# Substitutions in an antibody Fv against exodeoxyribonuclease 7 small subunit

The target is the exodeoxyribonuclease 7 small subunit from Pseudomonadota: MSADVKAMSFEDALRELEQVVGKLERGEVPLDDSIALYERGAKLKKRCEAKLKEAEEKVAKLTLDGDGQPTGTEPLDG

The starting Fv, numbered sequentially along each chain, is: VH: QVQLVESGGGVVQPGRSLRLSCAASGFLFKYYDMHWVRQAPGKGLEWVAVIMSLVNFKYYADSVKGRFTISRDNSKNTLYLQMNSLRAEDTAVYYCAREQEVEDDVDYSLGIWGQGTMVTVSS VL: DIQMTQSPSTLSASVGDRVTITCRASQSISTNLAWYQQKPGKAPKLLIYKADKLQSGVPLRFSGSGSGTEFTLTISSLQPDDFATYYCQQARFLPTFGQGTKVEIK

Co-folded model of the target and the binder:
């Protein structure tokens, strides 16, 4: 029973995505299993994208000085 | 402010090659799947290709498979379509398009479109 | 490959009319159906995604419904700006488009 993608941590989603992509690139699965694996890979990819966008938006909203201390934020458009 | 601008279209002879570019701005380009869609004069829309974000998966319509190559350069926020062995039936306006943001689901709707660039293949 | 069939191909209507366009998929696509509007010489514009969700900036007179294999786009009161060609697209898998419906204002 696979974990619900919406509940996965970024690290777990990324790890499984790498496994799914590897299997699909190598052609190691039967066709029916490939369709299910492709669909799960798409969900994992969307989860990773959402987390990376969140993180990148938070970093853009924090303006860091040379010591890495927060000094302010600016919004990231997109 | 979100914008896609295609370029590189033109008139070419059958059998020749052409490369299209799509310049993206106003969003985090590297995190979006990007598509090419074409429309022959007076005809409907035909999906051509997709290149996915984060993973190196590329998929093509059967009509162009083996002749066209989709690629992206995330450092330049640019999508490309390399079109080889062009045929008269490839004559169309070519649009680049960005996937739609869909919460909590995978959906291949196309939310942002460029203005298109015309490719004419004729002798 | 999933085939999308629109009807009608061409539709004439008056300002103020309720207009309905239908789209049928050759197999179930759940609710993953998009509608686009295209005016001559312009790029398509997304109107509806996920069968019934209105894209930002699209007038409220546009609505969508359906699931599985049969879907509709409705314009509740046709306006002069709605003179265009409309395309459906299945979005559950790699995109395929319907052949289009041209809406002409009488």
């Amino acid at each position: 029973m696979s974990a619900d993608v919406k509940a996965m941590s970024f690290e777990d989603a990324l790890r499984e995505l790498e496994q799914v992509v590897g299997k699909l690139e190598r052609g190691e699965v039967p066709l029916d299993d490939s369709i299910a694996l492709y669909e799960r890979g798409a969900k994992l990819k969307k989860r990773c994208e959402a987390k990376l966008k969140e993180a990148e938006e938070k970093v853009a909203k924090l303006t860091l000085d040379g010591d890495g201390q927060p000094t302010g934020t600016e919004p990231l458009d997109g | 402010q979100v914008q896609l601008v295609e370029s590189g279209g033109g008139v070419v002879q059958p059998g020749r090659s052409l490369r299209l570019s799509c310049a993206a701005s106003g969003f985090l380009f590297k995190y979006y799947d990007m598509h090419w869609v074409r429309q022959a004069p007076g005809k409907g829309l035909e999906w051509v290709a997709v290149i996915m974000s984060l993973v190196n998966f590329k998929y093509y319509a059967d009509s162009v498979k083996g002749r066209f190559t989709i690629s992206r350069d995330n450092s330049k926020n640019t999508l490309y379509l390399q079109m080889n062995s062009l045929r008269a039936e490839d004559t169309a306006v070519y649009y680049c398009a960005r996937e739609q943001e869909v919460e909590d689901d995978v959906d291949y709707s196309l939310g942002i479109w460029g203005q298109g660039t015309m490719v004419t293949v004729s002798s | 490959d999933i085939q999308m069939t629109q009807s009608p191909s061409t539709l004439s209507a008056s300002v103020g009319d309720r207009v309905t366009i239908t789209c049928r998929a050759s197999q179930s696509i759940s609710t993953n159906l998009a509608w686009y509007q295209q005016k001559p010489g312009k790029a398509p514009k997304l109107l509806i995604y996920k069968a019934d969700k209105l894209q930002s900036g699209v007038p409220l007179r546009f609505s969508g419904s359906g699931s599985g294999t049969e879907f509709t786009l409705t314009i509740s009161s046709l306006q002069p700006d709605d003179f265009a060609t409309y395309y459906c697209q299945q979005a559950r898998f790699l995109p395929t488009f319907g052949q289009g419906t041209k809406v002409e204002i009488k």

All structures and binding outcomes here are computed predictions, not measurements.

## 1. H:M52W

H:M52W, in CDR-H2, is expected to improve binding. (H: and L: mark the antibody's heavy and light chains; unprefixed residues are the target's.) H:Met52 rests against Lys45 alone, whereas H:Trp52 also reaches Tyr38, Gly41 and Ala42. The broad indole plausibly suits a patch of helix left open by glycine and alanine. The pose also shifts, moving H:Phe57 from Glu25 to Tyr38 and giving H:Asp104 a salt bridge to Lys6. This mutant becomes the current lead.

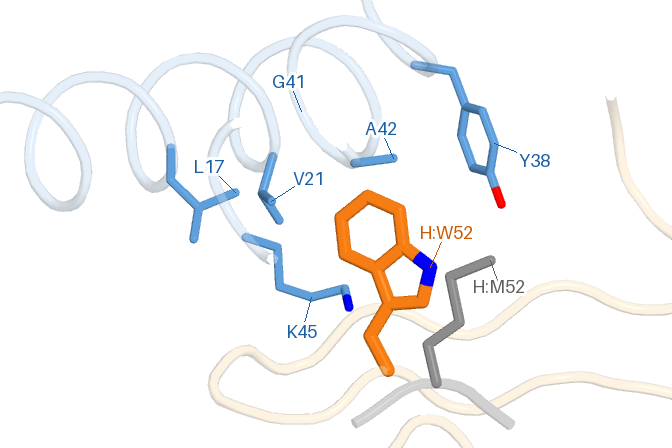
H:M52W, with the old side chain in gray, the new one in orange, and target residues including Tyr38, Gly41 and Lys45 in blue. The close-ups each come from a single predicted structure, whose polar contacts are dashed; the text follows the consensus of the predictions, so the two can differ.

## 2. H:L28R/H:S53F

With H:L28R/H:S53F, predicted binding weakens relative to the current lead. In CDR-H1, H:Arg28 trades the leucine's contact with Lys53 for a salt bridge to Glu56 and contact with Asp77. In CDR-H2, H:Phe53 lies against Glu49 but cannot donate the hydrogen bond that serine does. The pose moves, separating H:Lys30 from Glu56 and H:Tyr31 from Leu52 and Lys53. A nonpolar ring beside a carboxylate is a reasonable suspect, though neither substitution is tested alone. The pair is dropped.

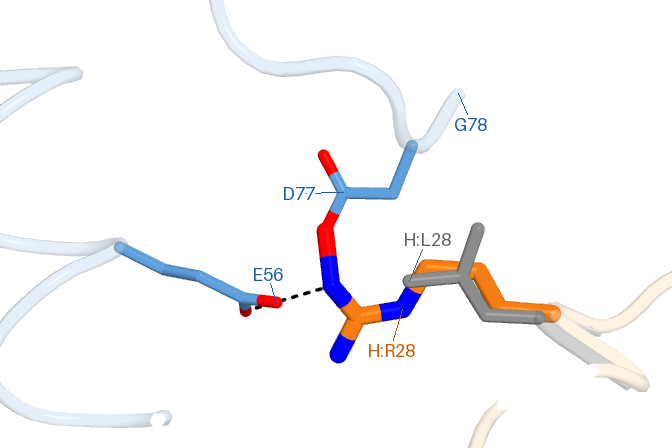
H:L28R near Glu56 and Asp77, with the old binder superimposed on the new pose.

## 3. H:Y31S

The predicted outcome for H:Y31S, compared with the current lead, is a loss. H:Tyr31 in CDR-H1 lies across Leu52, Lys53 and Glu56 and hydrogen-bonds to Glu56. Serine, apparently too short to span the gap, makes no lasting contact. The shifted pose adds some CDR-H2 packing, including H:Trp52 against Leu17, but breaks the salt bridge from H:Lys30 to Glu56. Tyrosine stays.

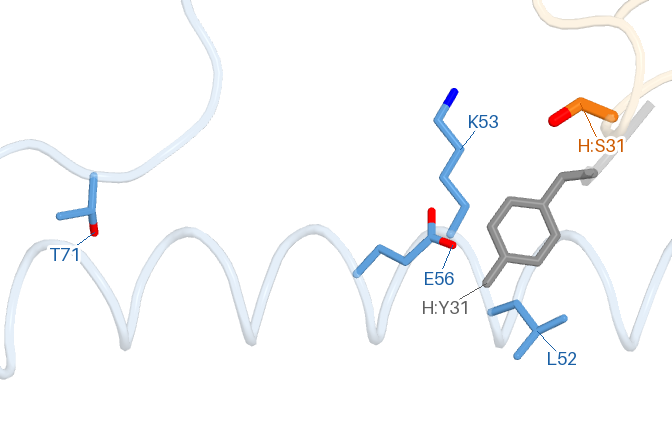
H:Y31S beside Leu52, Lys53 and Glu56.

## 4. H:L28R/H:V102L

The H:L28R/H:V102L mutant is predicted to bind better than the current lead, and replaces it. H:Arg28 again exchanges contact with Lys53 for a salt bridge to Glu56. In CDR-H3, where H:Val102 has no stable contact, H:Leu102 makes a backbone hydrogen bond to Lys46, which may reflect a change in how the loop sits.

As the pose adjusts, H:Trp52 gains a hydrogen bond to Tyr38 and H:Ser53 gains one to Lys45, while H:Leu54 leaves Glu49 and Leu52. The substitutions arrive together, so the credit belongs to the pair.

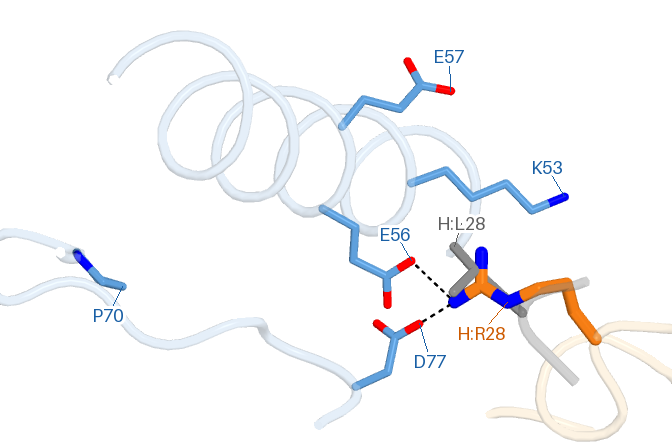
H:L28R with Lys53, Glu56 and Glu57 nearby.

## 5. H:W52I/H:D105Y

It seems from the prediction that H:W52I/H:D105Y, placed in the current lead, is very unfavorable to binding. In the lead, H:Trp52 touches Val21, Tyr38, Gly41 and Lys45, while H:Asp105 in CDR-H3 only grazes Lys46. The mutant cannot be placed reliably on the target, so there are no new contacts to interpret. A short, branched isoleucine may fail to cover the indole's patch, but H:Tyr105 could also contribute. Neither is kept.

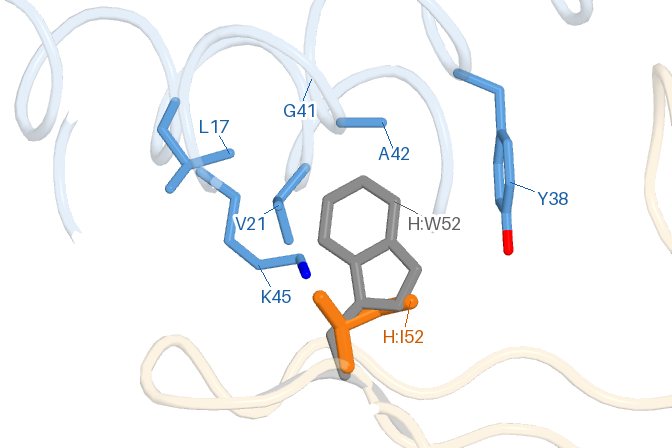
H:W52I overlaid on the earlier design's pose, near Val21, Tyr38, Gly41 and Lys45.

## 6. H:W52M

H:W52M is expected to leave binding about as it is. Methionine keeps contact with Val21 and Tyr38 but gives up Gly41, Lys45 and the hydrogen bond to Tyr38. New packing of H:Val55 against Val21 and H:Val106 against Glu39 may compensate. Since this reverses the first substitution at no clear cost, tryptophan's advantage seems to depend on the surrounding sequence and pose. The current lead retains H:Trp52.

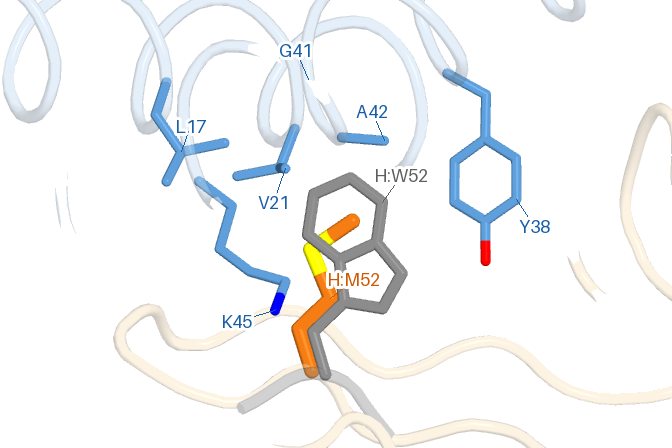
H:W52M among Leu17, Val21, Tyr38 and Lys45.

## 7. H:Y31S

With H:Y31S, now tried in the updated lead, predicted binding weakens sharply. Here H:Tyr31 contacts Glu49, Lys53 and Glu56, with a hydrogen bond to the last, while serine merely brushes Glu49. The H:Lys30 salt bridge to Glu56 and the H:Ser53 hydrogen bond to Lys45 disappear too, suggesting that the ring helps hold nearby residues against the helix. The current lead stands.

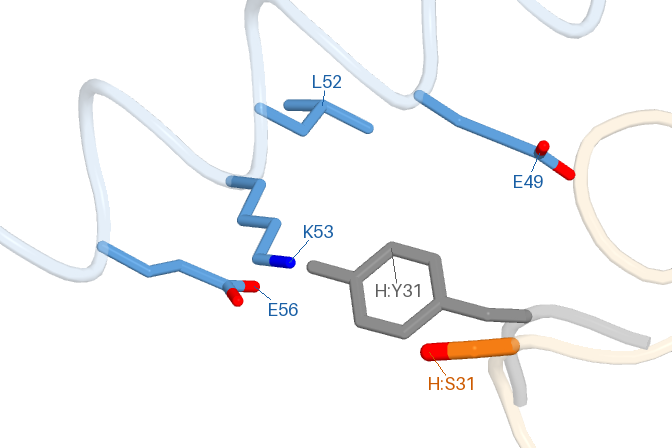
H:Y31S facing Glu49, Leu52, Lys53 and Glu56.

## 8. H:R28I

Against the current lead, the computed outcome for H:R28I is a loss. Isoleucine cannot replace the salt bridge to Glu56 and finds no steady partner. H:Tyr31 also loses its packing against Glu56, and H:Glu101 its salt bridge to Lys53. This single substitution supports the idea that a long, positive side chain is useful here, and H:Arg28 is retained.

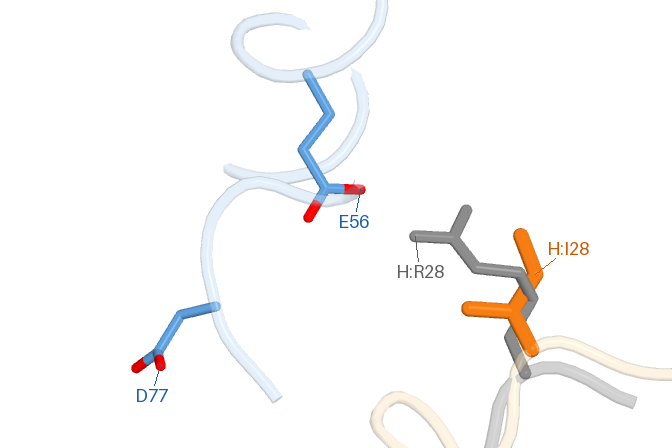
H:R28I near Glu56 and Asp77.

## 9. H:W52L

The H:W52L mutant is predicted to bind far worse than the current lead, and is discarded. No trustworthy pose emerges, and this time no second substitution shares the blame. Hydrophobicity alone appears insufficient for the patch around Val21, Tyr38 and Gly41. Because methionine is tolerated, shape may matter more than bulk: a flexible, unbranched chain could settle where a forked one cannot.

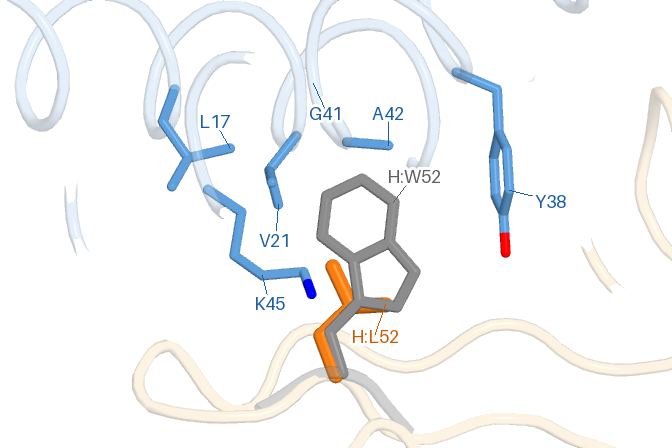
H:W52L overlaid on the earlier design's pose, beside Val21, Tyr38 and Gly41.

## 10. H:K30N/H:Y31E

In the model, H:K30N/H:Y31E seems strongly unfavorable to binding when added to the current lead. Neither new CDR-H1 residue holds on to the target, so the lysine's salt bridge to Glu56 goes, along with the tyrosine's packing and hydrogen bond. Hydrogen bonds from H:Trp52 and H:Ser53 are lost as well. A more negative loop probably suits Glu49 and Glu56 poorly, although removing the tyrosine is already very costly without added charge. Both substitutions are dropped.

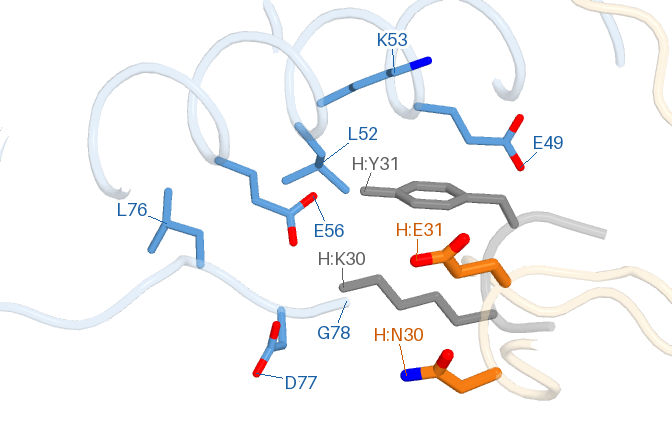
H:K30N/H:Y31E with Glu49, Leu52, Lys53 and Glu56.

## 11. H:Y108F

H:Y108F, in CDR-H3, is expected to improve binding, and it joins the current lead. Both rings sit against Tyr38 and Ala42, so the local contacts do not explain the gain. One possibility is that phenylalanine avoids the cost of partly burying a hydroxyl. Nearby, H:Glu101 switches its salt bridge from Lys53 to Lys46, though it also comes close to the like-charged Glu49.

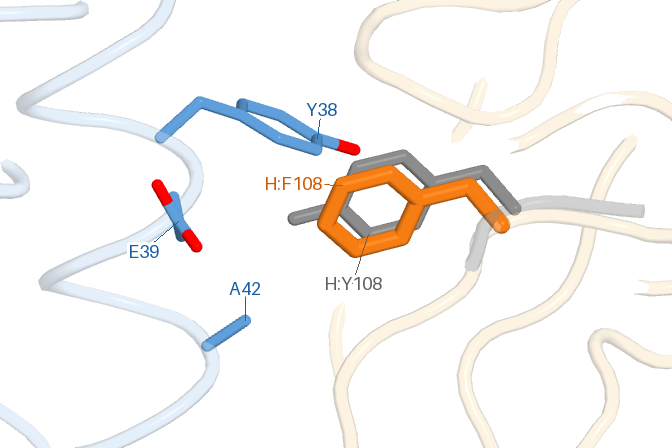
H:Y108F beside Tyr38, Glu39 and Ala42.

## 12. H:L54Y

With H:L54Y, modelled binding weakens. H:Leu54 in CDR-H2 nestles against Lys45 and Cys48, whereas tyrosine lies farther along the helix, on Glu49 and Leu52. H:Tyr31 loses contact with Glu49, and the backbone hydrogen bond between H:Asp105 and Lys46 disappears. The ring may be too large for the leucine's spot, so that it crowds H:Tyr31 instead. The current lead keeps leucine.

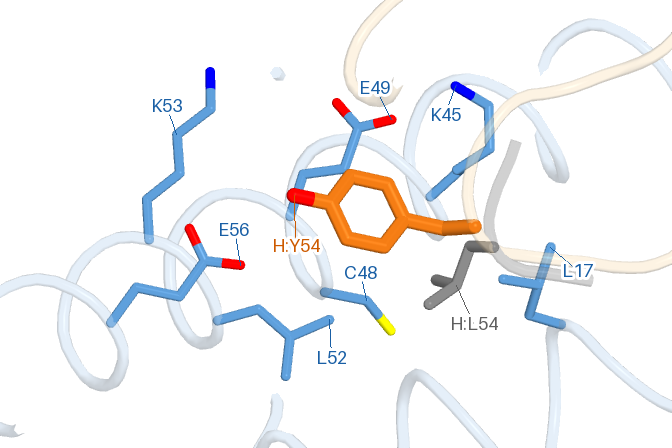
H:L54Y near Lys45, Cys48, Glu49 and Leu52.

## 13. L:F93I/L:L94M

The predicted outcome for L:F93I/L:L94M, relative to the current lead, is a large loss. In CDR-L3, L:Phe93 covers Leu31, Ser34, Ile35 and Tyr38, but isoleucine reaches only Ile35 and Tyr38. L:Met94 touches Tyr38 just as the leucine does, and H:Glu101 swings back from Lys46 to Lys53. Reduced coverage of this largely hydrophobic surface is a plausible cause, though the methionine's share is unknown. The pair is not carried forward.

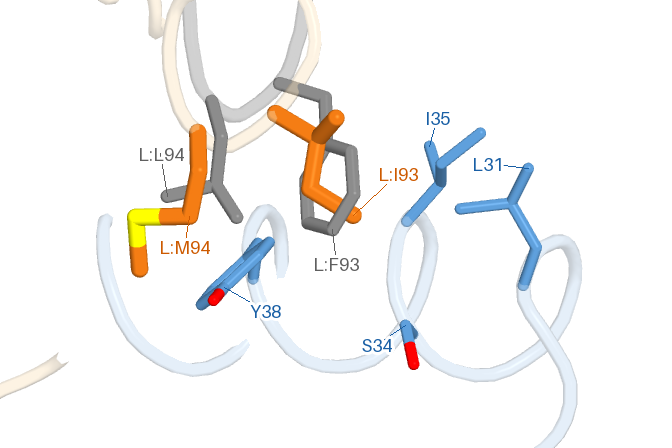
L:F93I/L:L94M against Leu31, Ser34, Ile35 and Tyr38.

## 14. H:W52Y

The H:W52Y mutant binds far worse than the current lead, according to the prediction. Tyrosine keeps Val21 and Lys45 but loses Leu17, Gly41 and Tyr38, including the hydrogen bond. H:Ser53 also lets go of Lys45, and H:Glu101 of Lys46. An aromatic ring alone is apparently not enough. In the later poses both tryptophan and methionine reach Tyr38, which may be what sets them apart. Tryptophan stays.

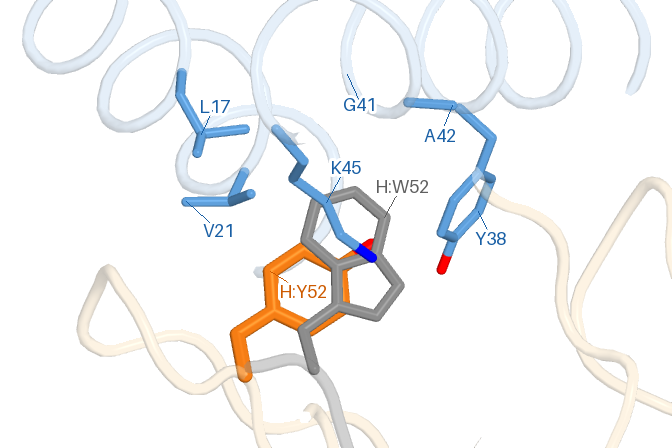
H:W52Y among Leu17, Val21, Tyr38, Gly41 and Lys45.

## 15. L:F93V

It seems from the model that L:F93V is unfavorable to binding, so the current lead is unchanged. Like isoleucine, valine retains Ile35 and Tyr38 but falls short of Leu31 and Ser34. H:Tyr59 picks up contact with Leu31, while H:Glu101 and H:Asp105 lose their links to Lys46. With L:Leu94 untouched, this result suggests that the phenyl ring's reach matters in its own right.

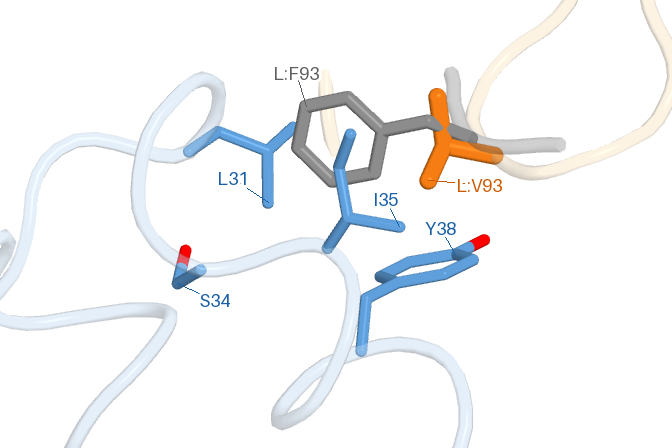
L:F93V beside Leu31, Ser34, Ile35 and Tyr38.

## The final design and what the predictions favor

The best design is mutant 11, carrying H:L28R/H:M52W/H:V102L/H:Y108F. Its interface is modelled with confidence, and it is predicted to bind far better than the starting Fv.

Its sequence is: VH: QVQLVESGGGVVQPGRSLRLSCAASGFRFKYYDMHWVRQAPGKGLEWVAVIWSLVNFKYYADSVKGRFTISRDNSKNTLYLQMNSLRAEDTAVYYCAREQELEDDVDFSLGIWGQGTMVTVSS VL: DIQMTQSPSTLSASVGDRVTITCRASQSISTNLAWYQQKPGKAPKLLIYKADKLQSGVPLRFSGSGSGTEFTLTISSLQPDDFATYYCQQARFLPTFGQGTKVEIK

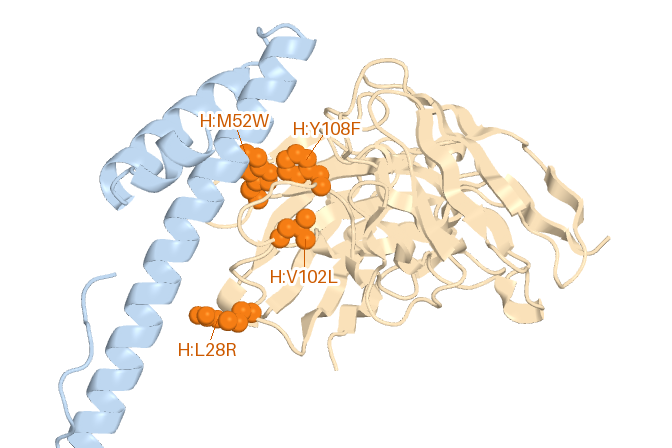
The final complex, with the target in pale blue, the binder in pale orange, and side chains that differ from the start as orange spheres.

Around the target's Tyr38, the predictions favor broad hydrophobic side chains: H:Trp52 reaching from Leu17 and Val21 to Gly41 and Lys45, H:Phe108 beside Ala42, and L:Phe93 extending to Leu31. Methionine can stand in for H:Trp52 in at least one background.

Toward Glu56, they favor positive charge from H:Arg28 and H:Lys30, together with the ring and hydroxyl of H:Tyr31. Between these patches, the best design keeps a small hydrogen-bonding H:Ser53 at Lys45 and Glu49, an aliphatic H:Leu54 at Cys48, and backbone hydrogen bonds from CDR-H3 to Lys46.

The predictions argue against shortening H:Tyr31 or L:Phe93, removing positive charge from CDR-H1, replacing H:Trp52 with leucine or tyrosine, and enlarging H:Leu54 to tyrosine. H:Ile52 and H:Phe53 also look risky, although each appears only alongside another substitution.